The starting design is a nanobody that sits against a Roadblock/LAMTOR2 domain-containing protein from Nitrososphaerota. Its CDR1 lies along the target's C-terminal region, CDR2 meets the start of an early helix, and CDR3 reaches neighbouring loops, including an N-terminal stretch that also rests on the nanobody's framework.

Target sequence: MIKTFLKVPPLPNMDYKNLIDTIMGLDENIRYATICDMDSNQVETRHREGVTNYLSDDETKESLDHAVSSWKSRAKLSNKIGKGKYVLAVYEKLRRVTVPLENDHLLLVTIDNQGGQSEIMDKIMNQIYGDYTQY

Starting nanobody: QLQLQESGPGLVKPSETLSLTCTVSGGPVLTYLFFQSWIRQPPGKGLEWIGHINHSGSTYYNPSLKNRVTISVDTSKNQFSLKLSSVTAADTAVYYCARIGREDYEIDSRGQGTLVTVSS

Modelled complex:
């Protein structure tokens, strides 16, 4: 009888705090990071001290609803072109990155419009995927 | 391209400590979506998970081995290591370091493997 690789214990979901703390420490231009489920319920959030959010809580929730809906649609293409890795939206005042995580969760990061775009994206995505792909 | 390579002695005496190092190239050793792991395959048997280390440095071990296993990481060398204490002939196996997915626990990539024989 061949023993399979089946006995890895489940991990606790407490790793979101560690991930968000790591993300916030990658670059001084990162303003805000949050993780939500696919009903847009935020499960972990960090805000850089001294940085005022442009969006209200209600506007943030609406923005997360839109991002979640878009990622649900994007996931339908995965069998043809592979899993989506991130979306970057660039506004006049900030940049927003969304990255799908495990167990149907979504990371959202907001970034000031200063600092190198490729450099910041490399830091974020290398922390998450770790394949040294330039973004 | 991410690559993993095992290194360490291929012969270990009974009661001593088996020590292996995995060198990771093409990516950082600690990442969120993947765990760095040690697995082994004894002769004529299936794969057995030994343990892994997550992105924050927390370690998780197979309960059948947990009192004998230590996994550690050296981020400055981009390496992670296995120590398995008090070995017996039952620990003779091909040892692999592997990157496994956080969500699905499937092997994303692994080294070629190194045979470690426990013998006098």
């Amino acid at each position: 009888m061949i023993k399979t690789f089946l006995k890895v214990p489940p991990l606790p979901n407490m790793d979101y705090k560690n991930l968000i703390d790591t993300i916030m420490g990658l670059d001084e231009n990162i303003r805000y990071a949050t993780i939500c489920d696919m009903d847009s319920n935020q499960v972990e959030t960090r805000h850089r001290e001294g940085v005022t959010n442009y969006l209200s809580d209600d506007e943030t929730k609406e923005s997360l609803d839109h991002a979640v809906s878009s990622w649900k649609s994007r996931a339908k293409l995965s069998n043809k072109i592979g899993k989506g890795k991130y979306v970057l939206a660039v506004y006049e005042k900030l940049r927003r990155v969304t990255v799908p995580l495990e167990n149907d969760h979504l990371l959202l990061v907001t970034i000031d419009n200063q600092g190198g775009q490729s450099e910041i994206m490399d830091k974020i995505m290398n922390q998450i995927y770790g394949d040294y792909t330039q973004y | 391209q991410l690559q993993l390579q095992e290194s360490g002695p291929g012969l270990v005496k009974p009661s001593e400590t088996l020590s292996l190092t995995c060198t990771v190239s093409g990516g950082p050793v600690l990442t969120y979506l993947f765990f760095q792991s040690w697995i082994r395959q004894p002769p004529g048997k299936g794969l057995e998970w030994i343990g892994h280390i997550n992105h924050s440095g927390s370690t998780y071990y197979n309960p059948s081995l947990k009192n004998r296993v230590t996994i550690s990481v050296d981020t400055s060398k981009n390496q992670f290591s296995l120590k398995l204490s008090s070995v017996t002939a039952a620990d003779t196996a091909v040892y692999y370091c592997a990157r496994i997915g956080r969500e699905d626990y499937e092997i994303d990539s692994r080294g070629q493997g190194t045979l470690v024989t426990v013998s006098s």

All structures here are computer models, and the effects on binding are predicted from them, not measured. Residues are numbered sequentially along each chain, not by an antibody scheme. Each step mutates the working design, the best nanobody so far.

The first mutation, Y32→F, removes the hydroxyl from a CDR1 tyrosine that nestles among target Y16, L19, L101 and E102, hydrogen-bonds to E102 and pairs backbones with Q127. The variant ranks worse. It cannot be placed reliably, so loss of the E102 bond is only a possible cause.

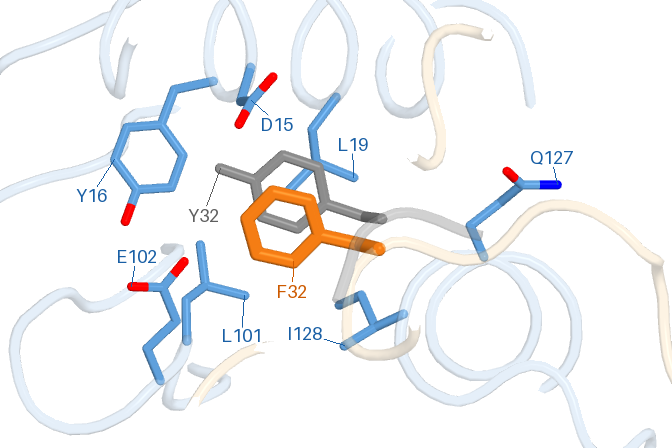
Y32→F near target Y16, L19 and E102, with the old side chain gray, the new one orange and target residues blue. Dashes in these pictures mark polar contacts in a single prediction; the discussion ignores those that don't recur across predictions.

In CDR2, Y60→W enlarges a ring that rests on target L11. Predicted binding is weaker. The pose is uncertain, leaving no contacts to explain why.

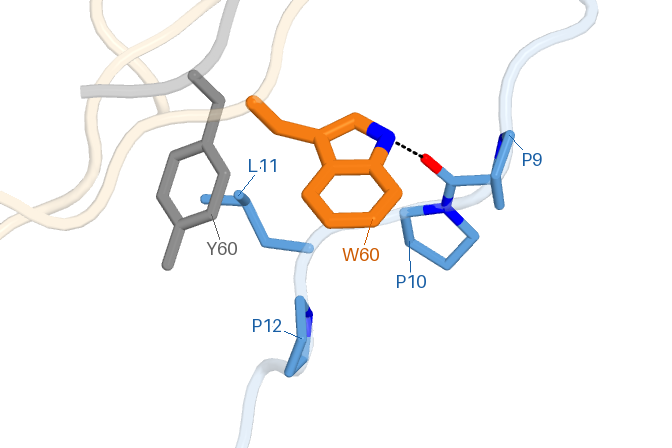
Y60→W beside target P9, P10, L11 and P12.

S56→G removes a small CDR2 side chain lying against target N18. The ranking is about the same, and serine stays. Glycine only grazes N18, but binder H55 now meets that residue and hydrogen-bonds to the backbone of target L19, perhaps compensating.

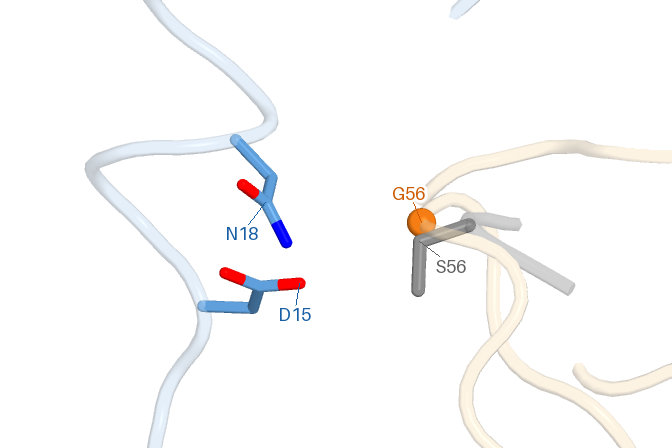
S56→G with target D15 and N18.

T31→A trims a CDR1 residue in contact with target Y129 and G130. The modelled interaction gets stronger, and the mutation enters the working design. Alanine merely skims target Q127 through G130. Elsewhere, binder G26 gains a backbone hydrogen bond with target Y132, binder H55 reaches target L19, and binder S56 bonds to target N18. Some contacts go, including the salt bridge from binder R102 to target E102. The smaller side chain may let the loops settle more favorably overall.

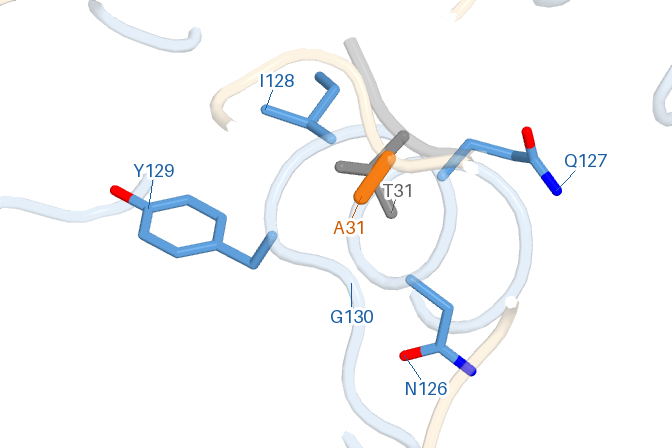
T31→A alongside target N126 through G130.

G27→W puts a bulky ring on a CDR1 glycine that brushes target G130, D131 and Y132. This ranks worse than the working design. Tryptophan lies against G130 and D131, but the backbone bond between binder G26 and target Y132 is among the contacts lost. The loop may need glycine's small size or flexibility.

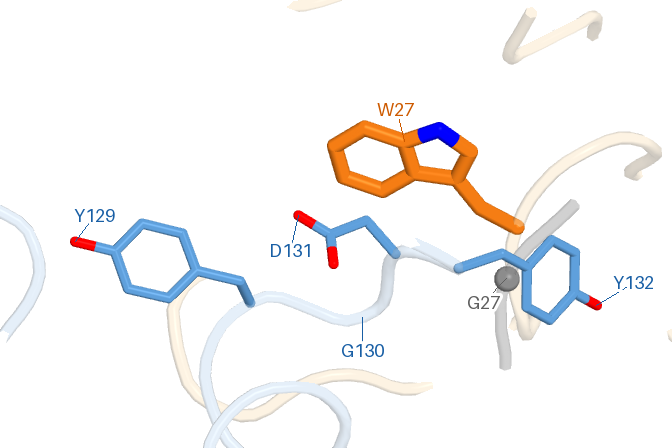
G27→W with target G130, D131 and Y132.

Nearby, L30→S makes a leucine that scarcely reaches target Q127 small and polar. Predicted binding weakens. Serine has no lasting target contact, and binder H55 slips off target L19, so the leucine may help indirectly by supporting loop shape.

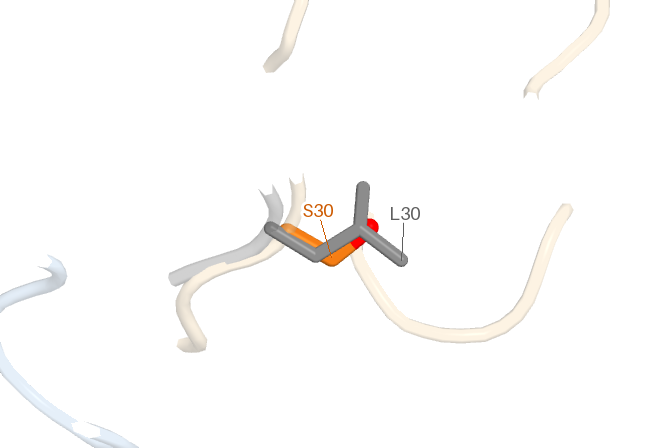
L30→S, with no target residue close enough to be drawn.

Y32→L substitutes a branched aliphatic side chain for the ring held among target Y16, L19, L101 and E102. The modelled interaction gets much weaker, and no dependable pose emerges. Hydrophobic character alone seems a poor substitute for a flat ring with a polar tip.

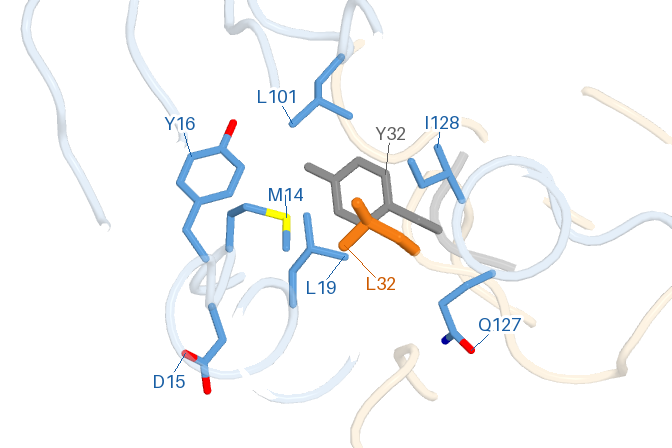
Y32→L among target Y16, L19, L101 and I128.

Y32→K places a flexible, positively charged side chain at the same site, where tyrosine bonds to target E102. It ranks far worse, again without a reliable pose. Lysine could in principle pair with the glutamate, but burying its charge beside the target's leucines is probably costly.

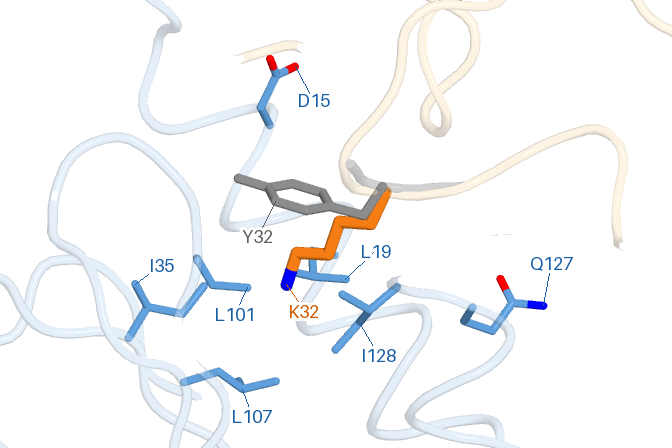
Y32→K laid onto the earlier design's pose, near target D15, L19, L101 and I128.

In CDR3, I107→W enlarges a residue touching target I2. Predicted binding is essentially unchanged, and isoleucine is retained. Tryptophan touches the same residue, its extra surface apparently finding no new partner.

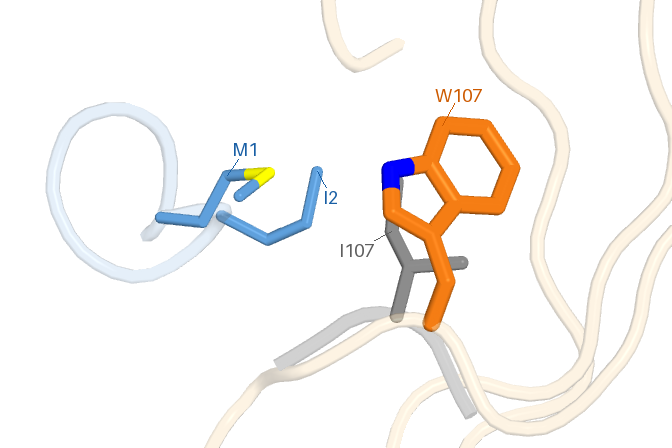
I107→W beside target M1 and I2.

D104→W exchanges a CDR3 aspartate, in marginal contact with target K3, for a large aromatic residue. The result ranks worse. The ring meets target F5, but binder N54 and H55 lose their hydrogen bonds to target D15, and H55 leaves target L19. The new packing seems to come at CDR2's expense.

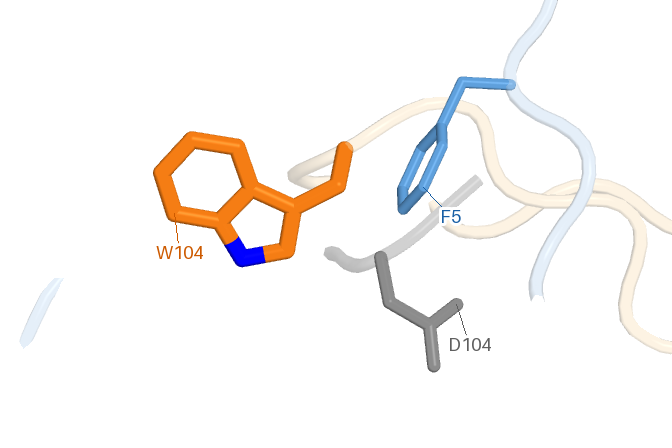
D104→W with target F5.

L33→E introduces an acid where a CDR1 leucine presses against target I128 and Y129 and shares a backbone hydrogen bond with I128. Predicted binding is far weaker. The variant's placement is uncertain, but a carboxylate would plausibly be ill suited to this hydrophobic patch.

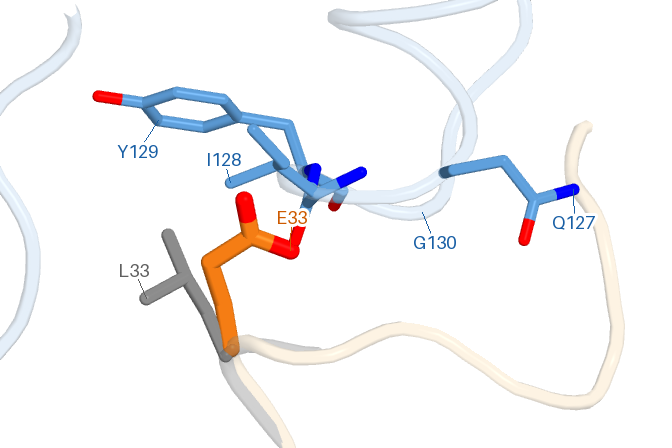
L33→E laid onto the earlier design's pose, beside target Q127 through G130.

H55→F replaces a CDR2 histidine that contacts target D15 and L19 and hydrogen-bonds to the D15 backbone. The modelled interaction gets much stronger, and F55 joins A31 in the working design. Phenylalanine gives up that bond and lies along the target helix on N18, L19 and T22, while binder S56 switches its hydrogen bond from target N18 to D15. A nonpolar ring probably suits the surface around L19 and T22 better, leaving polar bonding to its neighbours.

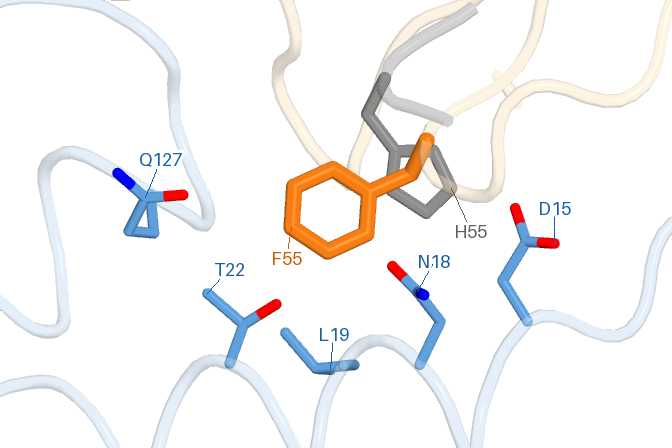
H55→F with target D15, N18, L19 and T22.

G27→M adds a flexible side chain to the glycine at the edge of target G130, D131 and Y132. The variant ranks worse. Methionine makes only glancing contact, and binder G26 loses its backbone bond with target Y132. Tryptophan broke the same bond, which suggests that glycine permits the geometry it requires.

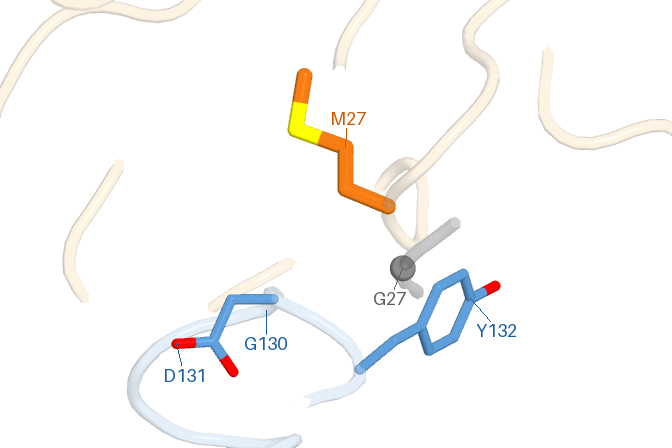
G27→M near target G130, D131 and Y132.

R99→Q shortens and neutralizes a CDR3 arginine that rests on target G130 and hydrogen-bonds to its backbone. Predicted binding becomes much weaker. Glutamine keeps no steady hold on the target, probably because it lacks arginine's reach.

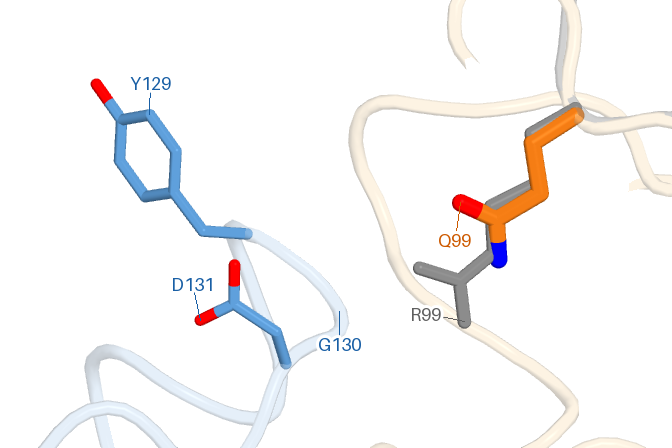
R99→Q with target Y129, G130 and D131.

F35→Y adds a hydroxyl to a CDR1 ring that leans on target N13. The modelled interaction hardly changes, and the working design keeps phenylalanine. Tyrosine only brushes target L11 and N13, and its hydroxyl appears to find no partner on the target.

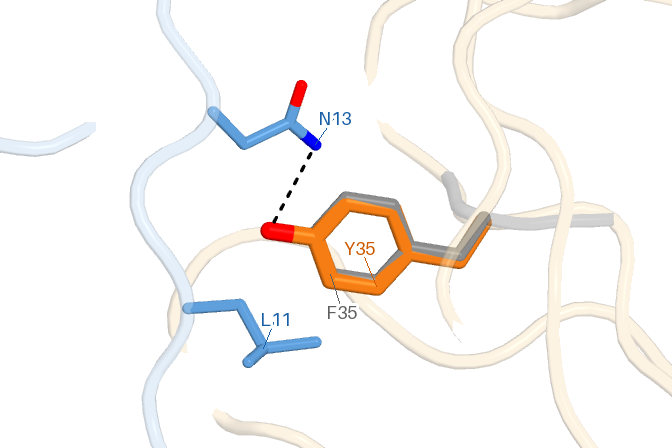
F35→Y beside target L11 and N13.

R102→Y changes a CDR3 arginine that forms a salt bridge with target D15, bonds to the backbone of target N13 and touches target E102. This ranks far worse. Tyrosine contacts target L11, M14 and E102 and bonds to the P12 backbone, but the salt bridge is gone, as is the bond from binder N54 to D15. The added packing apparently cannot replace the polar network around that aspartate.

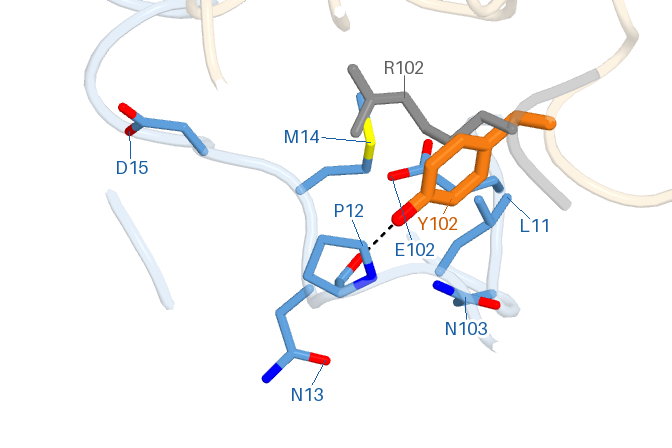
R102→Y with target L11 through D15 and E102.

Y32→F returns, now alongside A31 and F55, taking the hydroxyl from a tyrosine that bonds to target E102 and also contacts target D15, Y16, L19, L101 and I128. Predicted binding is again weaker. This time the pose can be read: the ring stays in its pocket and the backbone still pairs with target Q127, but the residue no longer touches or bonds to E102. The hydroxyl's hydrogen bond is therefore the likely source of tyrosine's advantage.

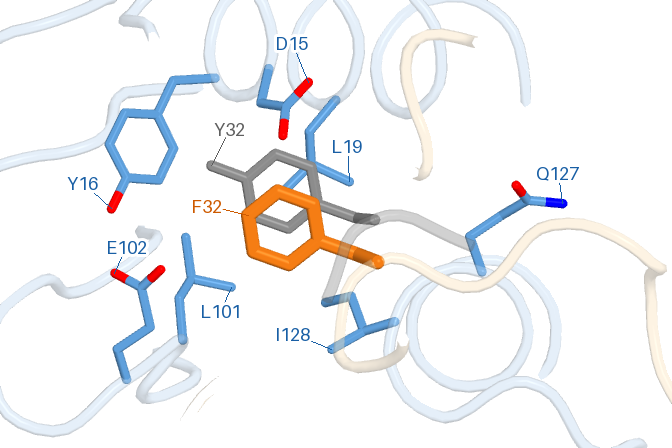
Y32→F among target D15, Y16, L19, L101, E102 and I128.

The best design overall is T31→A + H55→F. It ranks far better than the starting nanobody, and its interface is predicted with confidence.

Final nanobody: QLQLQESGPGLVKPSETLSLTCTVSGGPVLAYLFFQSWIRQPPGKGLEWIGHINFSGSTYYNPSLKNRVTISVDTSKNQFSLKLSSVTAADTAVYYCARIGREDYEIDSRGQGTLVTVSS

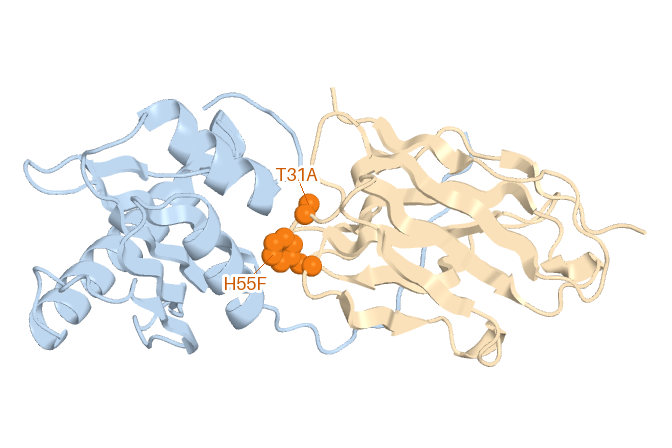
The whole final complex, with the target pale blue, the binder pale orange and the side chains of A31 and F55 as orange spheres.

The predictions favor a binder anchored by CDR1. Position 32 calls for tyrosine, with its ring among target Y16, L19, L101 and I128 and its hydroxyl on target E102. Position 33 suits a hydrophobic residue such as leucine against target I128 and Y129, and both positions pair backbones with the target. In CDR2, phenylalanine at 55 covers the target helix at N18, L19 and T22, while the small polar binder residues N54 and S56 bond to target D15. CDR3 is best served by two arginines, R99 reaching the backbone of target G130 and R102 pairing with target D15. Hydrophobic framework and CDR3 residues complete the interface along target L6, V8 and P9.

Around these anchors, the models prefer glycine at binder position 27, leucine at 30 and alanine at 31, although none makes much direct contact. They are indifferent to tyrosine at 35, glycine at 56 and tryptophan at 107. They disfavor a charge at 32 or 33, loss of the ring or hydroxyl at 32, neutral replacements for either arginine, and added bulk at 27, 60 or 104.